The target is a KTSC domain-containing protein from Methanoculleus.

Target sequence: MQSRVVASGAITSAEYDQHSGSLDILFGNGETFRYYGVPPDVYRGLMASTSPMAYFEVAIEGRYSFTRTTR

Starting antibody Fv, with heavy (H:) and light (L:) chains each numbered sequentially: VH: QVQLVETGGGLVQPGGSLRLSCEASEIDFSSYFWTWVRQAPGKGLEWVSLITRRGYTLLSDSLKGRFTVSRDNSKNTMNLEMNSLRAGDTAVYYCARYGAGGSGDMDVWGQGTTVTVSS VL: AIQLTQSPSSLSASVGDRVTITCQATHDVDSFYNWYQQKPGKAPKLLIYDISNLHTGVPSRFSGSGFGTTFTFTISSLQPEDIATYFCHQFVVDRNIFGPGTKVEIK

Structure prediction before any mutation:
Amino acid sequence: MQSRVVASGAITSAEYDQHSGSLDILFGNGETFRYYGVPPDVYRGLMASTSPMAYFEVAIEGRYSFTRTTR
Amino acid sequence: QVQLVETGGGLVQPGGSLRLSCEASEIDFSSYFWTWVRQAPGKGLEWVSLITRRGYTLLSDSLKGRFTVSRDNSKNTMNLEMNSLRAGDTAVYYCARYGAGGSGDMDVWGQGTTVTVSS
Amino acid sequence: AIQLTQSPSSLSASVGDRVTITCQATHDVDSFYNWYQQKPGKAPKLLIYDISNLHTGVPSRFSGSGFGTTFTFTISSLQPEDIATYFCHQFVVDRNIFGPGTKVEIK
Repeated sequence: MQSRVVASGAITSAEYDQHSGSLDILFGNGETFRYYGVPPDVYRGLMASTSPMAYFEVAIEGRYSFTRTTR
Repeated sequence: QVQLVETGGGLVQPGGSLRLSCEASEIDFSSYFWTWVRQAPGKGLEWVSLITRRGYTLLSDSLKGRFTVSRDNSKNTMNLEMNSLRAGDTAVYYCARYGAGGSGDMDVWGQGTTVTVSS
Repeated sequence: AIQLTQSPSSLSASVGDRVTITCQATHDVDSFYNWYQQKPGKAPKLLIYDISNLHTGVPSRFSGSGFGTTFTFTISSLQPEDIATYFCHQFVVDRNIFGPGTKVEIK
């Protein structure tokens, strides 16, 4: 949903649809955020990072439109 | 306008520990990512670590397990805890602020604090 | 592993000369490139961010350009106050890499 929503908790999982460029990130608080137009390199970087939350904050948060999907 | 002041440097023996602090005069400290960069005598710049707005960290691969970075937004401070120090850790340690645009530009720097690891 | 080189490692030029420094990465990665000036005994100072953008307050004689693995930094007319070491910086999300620096002097 809207611009002031901040993901909280550590990343639990991420799922990427290469066809659409959609990246779904599940956070430890149970919230899922779907990010749109994410390049495959950004997804691969997230999966390879030793600190996924730091990667998320640097490379993903604030750079792509998103919706919040409550369970 | 924004000023960063590092403290905590000094002389330490190999195997010892030090804690560096960086205090910022910036009133929106919590809105920024912060970083440590070091420079050995006569050498170039070497990135040490960053800490995000939420307090998650990335460290240089060579320093993982020995250094820990943290921040205290209520005090406008970032800290670097250094353990198992070696001669190769001798350097001036700078704290710096990342610009908000996400380019990794370090747009404000402190004056540095000197760490000397010598037996 | 990704490394940055800078050439030349040092240079000496006259006031008014055009000075060019080259930064080269070993691999073409999606990253940001920034340039810093460091005067003796002082902390680094940001000059250029994201290849070609001048940081606030930086004189227009400084410029940057590049793409792929090769990036250049130029001082169009060297001034006495430009004596310093210049560092390129590659920001790759989970890594920050600095070039070795280029020392600029006035002859």

Every structure and binding outcome here comes from computation, and none has been measured.

The first design puts tyrosine in place of H:Phe33, and it is predicted to perform worse than its parent, the starting antibody. In CDR-H1, the phenylalanine rests against Glu57 and Val58 on a target helix. Tyrosine adds only a hydroxyl, yet no reliable pose emerges, so there may be little room beyond the ring's tip.

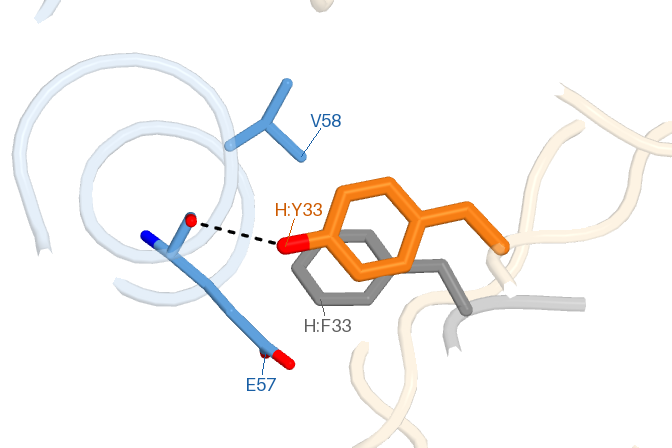
Tyrosine in place of H:Phe33 near Glu57 and Val58, with the old side chain gray, the new one orange and target residues blue. The close-ups each come from a single predicted structure, whose polar contacts are dashed; the description keeps to bonds found in a majority of the models.

Asparagine in place of H:Thr52, aspartate in place of H:Gly102 and threonine in place of L:Phe32 are together predicted to weaken binding greatly. In the parent, H:Thr52 of CDR-H2 packs against Ala54 and Glu57 and hydrogen-bonds to the latter, a good use of a side chain with both a methyl and a hydroxyl. H:Gly102 makes a backbone hydrogen bond with Arg63, which L:Phe32 grazes. The new pose is too uncertain to show which substitution matters.

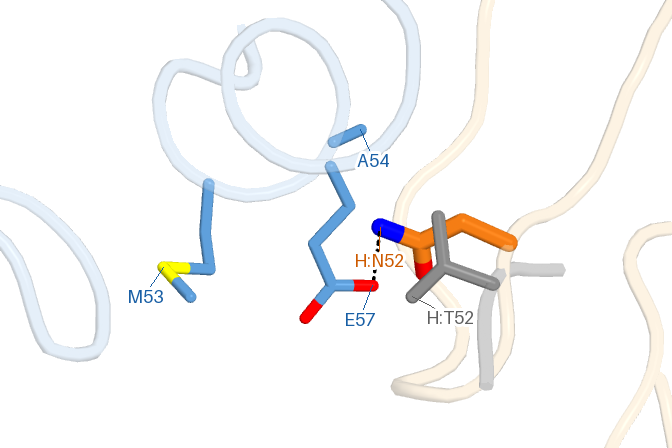
Asparagine in place of H:Thr52, with target Met53, Ala54 and Glu57.

With leucine in place of H:Tyr56, predicted affinity is lower than the parent's. This CDR-H2 tyrosine lies against Met53 and Ala54, a nonpolar patch on the helix. Leucine is hydrophobic too, but the complex can no longer be modelled with confidence. A broad ring plausibly covers the patch better.

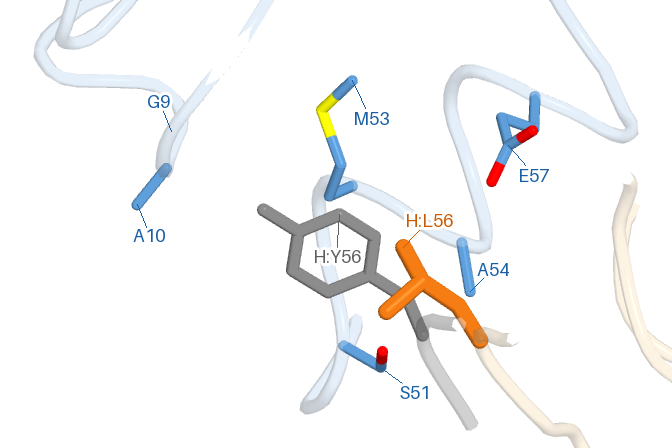
Leucine in place of H:Tyr56, with target residues including Met53 and Ala54.

Per the model, lysine in place of H:Arg54 probably impairs recognition. From CDR-H2, the arginine forms salt bridges with Glu57 and Glu61 and hydrogen-bonds to the backbone of Ala7, while also packing against Glu57 and bonding to it through its own backbone. The lysine design has no dependable pose. Charge alone seems insufficient, perhaps because arginine's flat guanidinium group can serve several partners at once.

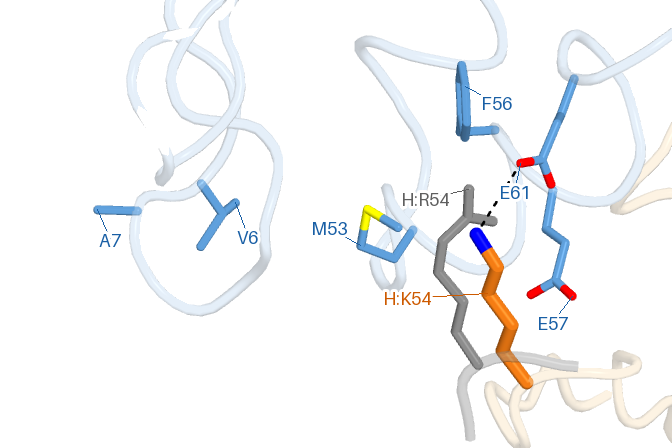
Lysine in place of H:Arg54, with target residues including Ala7, Glu57 and Glu61.

The design with histidine in place of H:Phe33 is predicted to outperform the parent, and it becomes the new parent. The smaller, more polar ring stays on Val58 but gives up packing against Glu57. Elsewhere, L:Asp30 gains packing and a backbone hydrogen bond with Asp41, and L:Asp94 gains a hydrogen bond to Ser49. Histidine may let the antibody settle so that the light chain engages more fully.

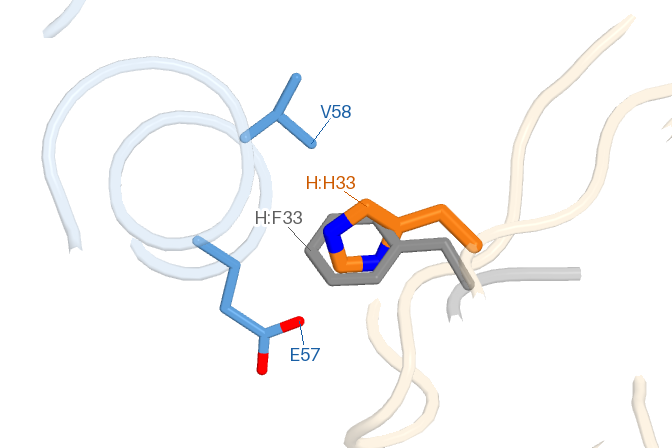
Histidine in place of H:Phe33, beside target Glu57 and Val58.

Asparagine in place of H:Leu58, paired with glutamate in place of L:Asp28, is predicted to weaken binding. The CDR-H2 leucine touches Ser51 and Ala54, whereas asparagine keeps only Ser51, perhaps being a poorer match for alanine's methyl group. In CDR-L1, the faint contact between position 28 and Asp41 fades, and L:Asp30 loses its backbone hydrogen bond to that residue. Either substitution could be responsible.

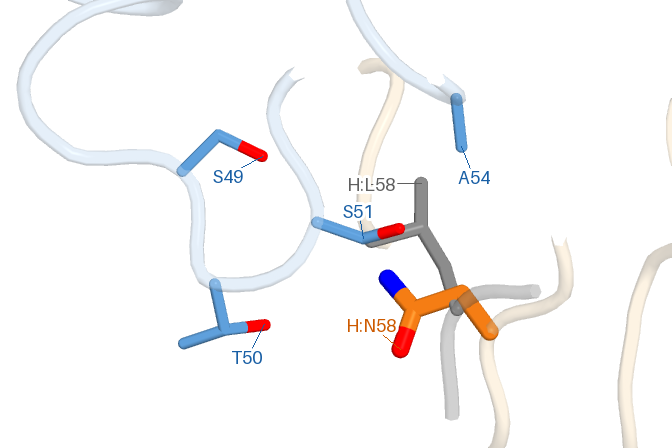
Asparagine in place of H:Leu58, with target Ser49, Thr50, Ser51 and Ala54.

Next come methionine in place of H:Tyr56, valine in place of H:Leu58 and aspartate in place of H:Gly102, and computed affinity falls below the parent's. Methionine still covers Met53 and Ala54, but the shorter valine only brushes Ser51 and Ala54. H:Asp102 makes a backbone hydrogen bond with Arg63, which the glycine in this parent hardly reaches. Meanwhile H:Arg54 loses its salt bridge to Glu57, so the losses in CDR-H2 may outweigh that gain.

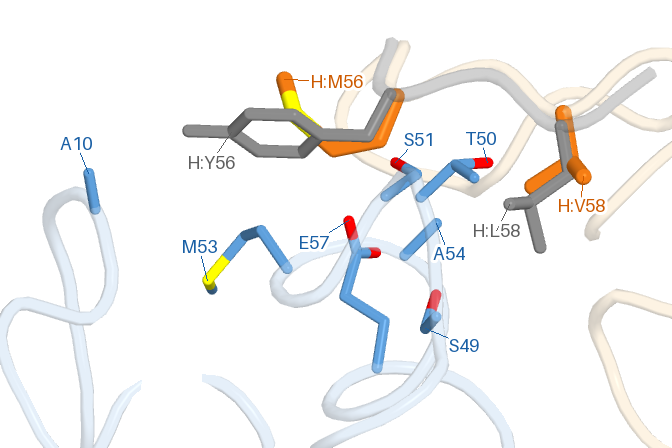
Methionine in place of H:Tyr56 and valine in place of H:Leu58, with target residues including Ser51, Met53 and Ala54.

Alanine in place of H:His33, together with tyrosine in place of L:Val93, probably impairs recognition in the model. Alanine is too short to keep hold of Val58. In CDR-L3, the valine nestles against Tyr55, Val58 and Ala59, while the bulkier tyrosine meets only Tyr55. Both chains thus give up packing on Val58, and light-chain contacts with Asp41, Ser49 and Thr50 slip as well.

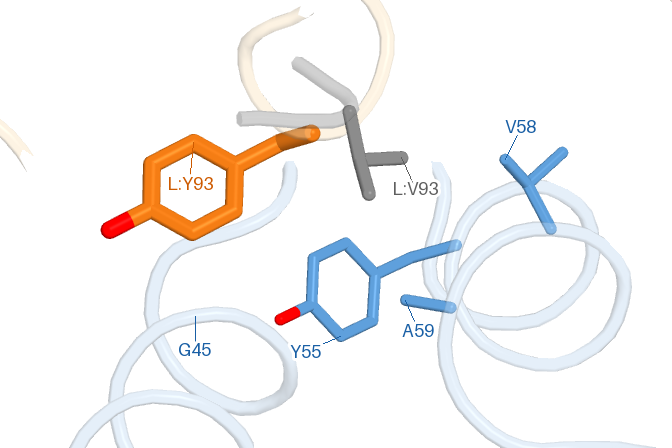
Tyrosine in place of L:Val93, with target Gly45, Tyr55, Val58 and Ala59.

A design with asparagine in place of H:Thr52, histidine in place of L:Asp30 and glutamine in place of L:Phe32 is predicted to perform far worse than the parent. All three original residues touch the target: H:Thr52 at Ala54 and Glu57, L:Asp30 at Pro39 and Asp41, and L:Phe32 at Arg63. No trustworthy pose remains. Both steep declines so far include H:Asn52, but both also remove L:Phe32, so neither can take the blame alone.

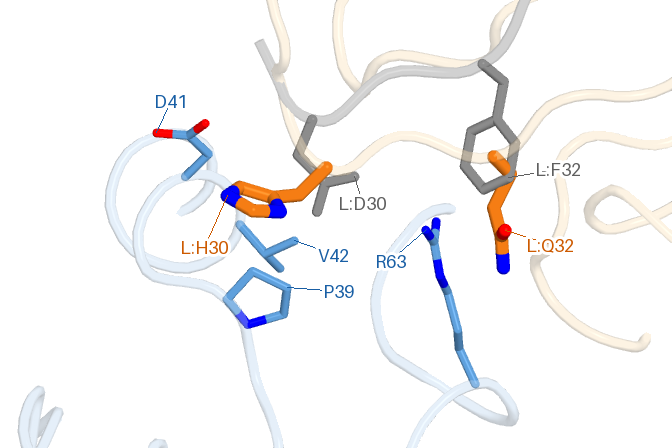
Histidine in place of L:Asp30 and glutamine in place of L:Phe32, with target Pro39, Asp41, Val42 and Arg63.

Glutamate in place of H:Leu58 and methionine in place of L:Phe32 are jointly predicted to weaken binding. Glutamate keeps contact with Ser51 and adds a hydrogen bond to its backbone, but leaves Ala54. Methionine packs against Arg63 as the phenylalanine does. L:Asp94, however, loses its hold on Ser49 and the Thr50 backbone, and the new polar contact apparently cannot compensate.

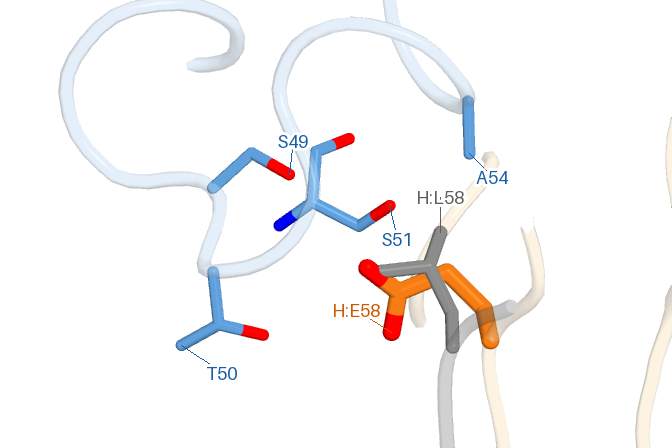
Glutamate in place of H:Leu58, with target Ser49, Thr50, Ser51 and Ala54.

With phenylalanine in place of H:His33 and tryptophan in place of H:Arg53, predicted affinity is lower. Phenylalanine packs on Glu57 as well as Val58. Tryptophan reaches Arg4 and hydrogen-bonds to Glu57, but a neutral ring cannot replace the arginine's salt bridge to Glu61. The light-chain hydrogen bonds to Asp41 and Ser49, which arrived with histidine, also disappear.

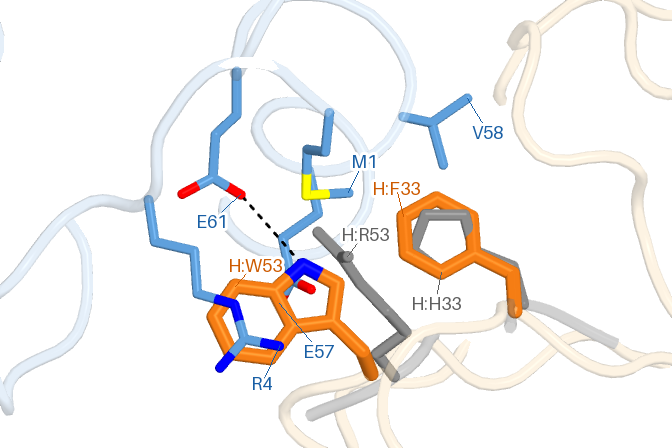
Tryptophan in place of H:Arg53 and phenylalanine in place of H:His33, with target residues including Arg4, Glu57, Val58 and Glu61.

The model suggests that histidine in place of H:Arg54, with glutamine in place of H:Leu58, probably impairs recognition. Histidine is shorter than arginine and mostly uncharged, a poor prospect for bridging Glu57 and Glu61. Glutamine puts a polar group where leucine meets Ser51 and Ala54. The pose is uncertain, as it is with lysine at H:54, although the two substitutions cannot be separated here.

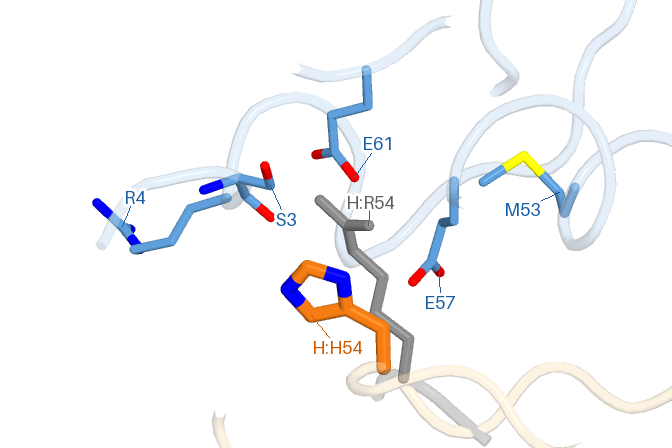
Histidine in place of H:Arg54, with target residues including Met53, Glu57 and Glu61.

The design with isoleucine in place of H:Gly99 and valine in place of L:Tyr33 is predicted to beat the parent, and both substitutions carry forward. Neither position, in CDR-H3 and CDR-L1 respectively, touches the target steadily before or after. Around them, H:Tyr98 gains packing on Val58, L:Phe91 gains Tyr55, and L:Asp94 adds a hydrogen bond to Thr50. L:Val93 leaves Tyr55 and Val58, and H:Leu58 leaves Ser51. The benefit may be indirect, with reshaped loops bringing aromatic rings onto the helix.

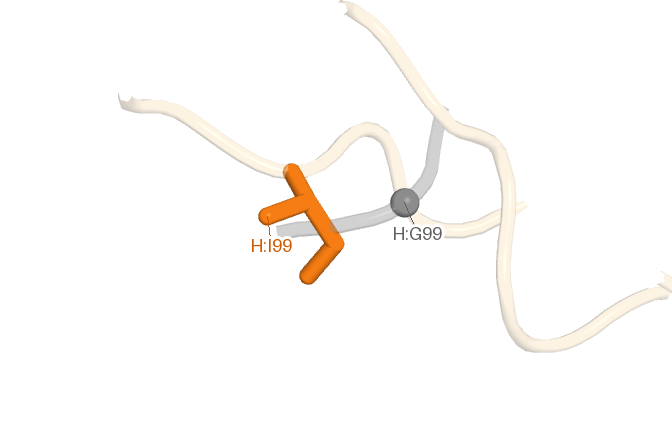
Isoleucine in place of H:Gly99, with no target residue close enough to draw.

Asparagine in place of H:Asp105, threonine in place of L:Ser31 and glutamate in place of L:Arg95 are together predicted to strengthen binding, making this design the parent. The positions lie in CDR-H3, CDR-L1 and CDR-L3, and none has a lasting target contact in either form. The contacts do not explain the gain, though altered charge or loop shape could contribute.

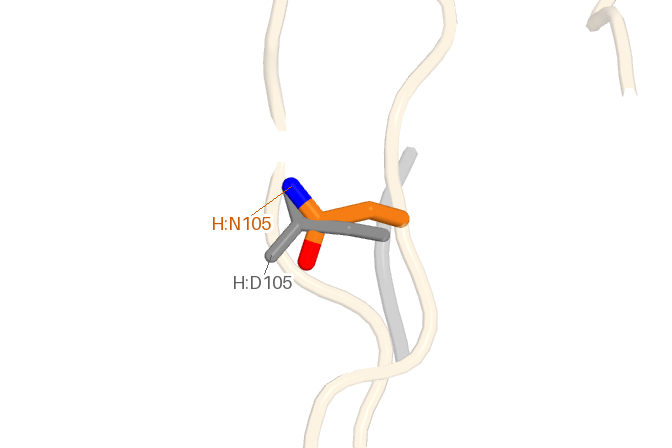
Asparagine in place of H:Asp105, with no target residue within drawing range.

With isoleucine in place of both H:Leu50 and H:Leu58, computed affinity is lower than the parent's. H:Leu50 in CDR-H2 packs against Val58, which its replacement only skims. H:Ile58 keeps the contact with Ala54, and H:Gly102 gains a backbone hydrogen bond with Arg63. Isoleucine branches closer to the backbone than leucine, so a looser fit on Val58 is one plausible cost.

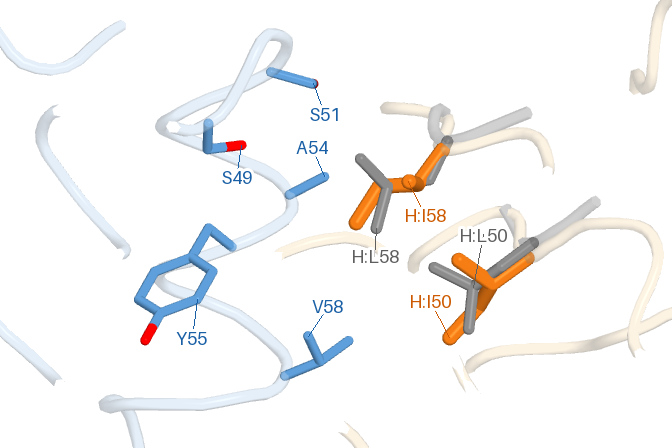
Isoleucine in place of H:Leu50 and H:Leu58, with target residues including Ala54 and Val58.

Per the model, phenylalanine in place of H:His33, alongside glycine in place of H:Ser103, probably impairs recognition. In this parent, the histidine packs against Glu57 and Val58 and also hydrogen-bonds to the Glu57 backbone. Phenylalanine preserves the packing but cannot make that bond. Position 103 in CDR-H3 has no stable target contact with either residue.

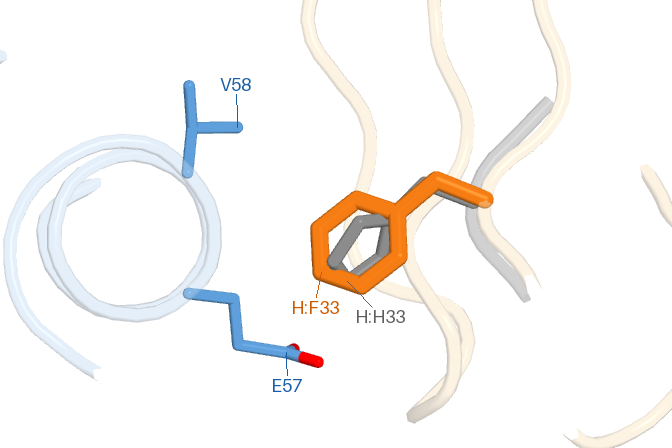
Phenylalanine in place of H:His33, with target Glu57 and Val58.

On its own, phenylalanine in place of H:His33 is predicted to perform worse than the parent. Again the packing on Glu57 and Val58 survives and the hydrogen bond to the Glu57 backbone goes. With nothing else changed, the decline belongs to this substitution, suggesting that the site prefers a compact ring with a polar nitrogen.

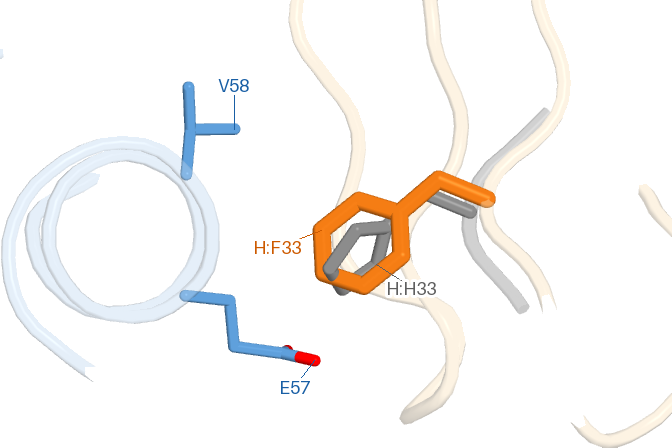
Phenylalanine in place of H:His33 as a single substitution, beside target Glu57 and Val58.

The best design overall carries H:His33, H:Ile99, H:Asn105, L:Thr31, L:Val33 and L:Glu95. Its interface is modelled confidently, and it is predicted to bind far better than the starting antibody.

Final sequence: VH: QVQLVETGGGLVQPGGSLRLSCEASEIDFSSYHWTWVRQAPGKGLEWVSLITRRGYTLLSDSLKGRFTVSRDNSKNTMNLEMNSLRAGDTAVYYCARYIAGGSGNMDVWGQGTTVTVSS VL: AIQLTQSPSSLSASVGDRVTITCQATHDVDTFVNWYQQKPGKAPKLLIYDISNLHTGVPSRFSGSGFGTTFTFTISSLQPEDIATYFCHQFVVDENIFGPGTKVEIK

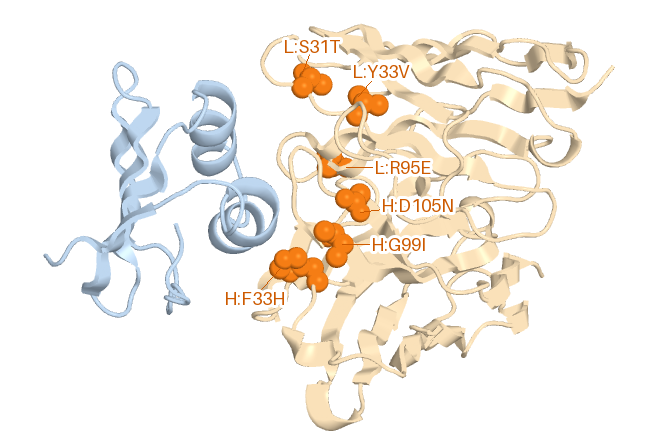
The final complex, with the target pale blue, the binder pale orange and side chains that differ from the start as orange spheres.

The predictions favor a binder that grips the target helix from Met53 to Val58. On its acidic side, they favor arginine at H:54 to bridge Glu57 and Glu61, a small hydrogen-bonding threonine at H:52, and histidine at H:33 to combine packing with a bond to the Glu57 backbone. H:Arg53 adds a backbone hydrogen bond with Glu57.

The nonpolar surface calls for well-fitted hydrophobic partners: H:Tyr56 over Met53 and Ala54, H:Leu58 on Ala54, and H:Leu50, H:Tyr98, H:Ala100 and L:Phe91 around Val58, with L:Phe91 also meeting Tyr55. The adjoining loop takes hydrogen bonds, from L:Asp94 at Ser49 and Thr50 and from the H:Thr57 backbone at Ser51. L:Val93 on Ala48 and L:Asp30 on Pro39 extend the footprint.

Single substitutions argue against lysine at H:54, leucine at H:56, and phenylalanine or tyrosine at H:33. Combined ones add caution about polar or shorter residues at H:58, and especially about changing H:Thr52 and L:Phe32 together. Beyond histidine at H:33, the predicted gains come from loop positions with no steady target contact, so the predictions favor keeping the main contacts and varying the residues that support them.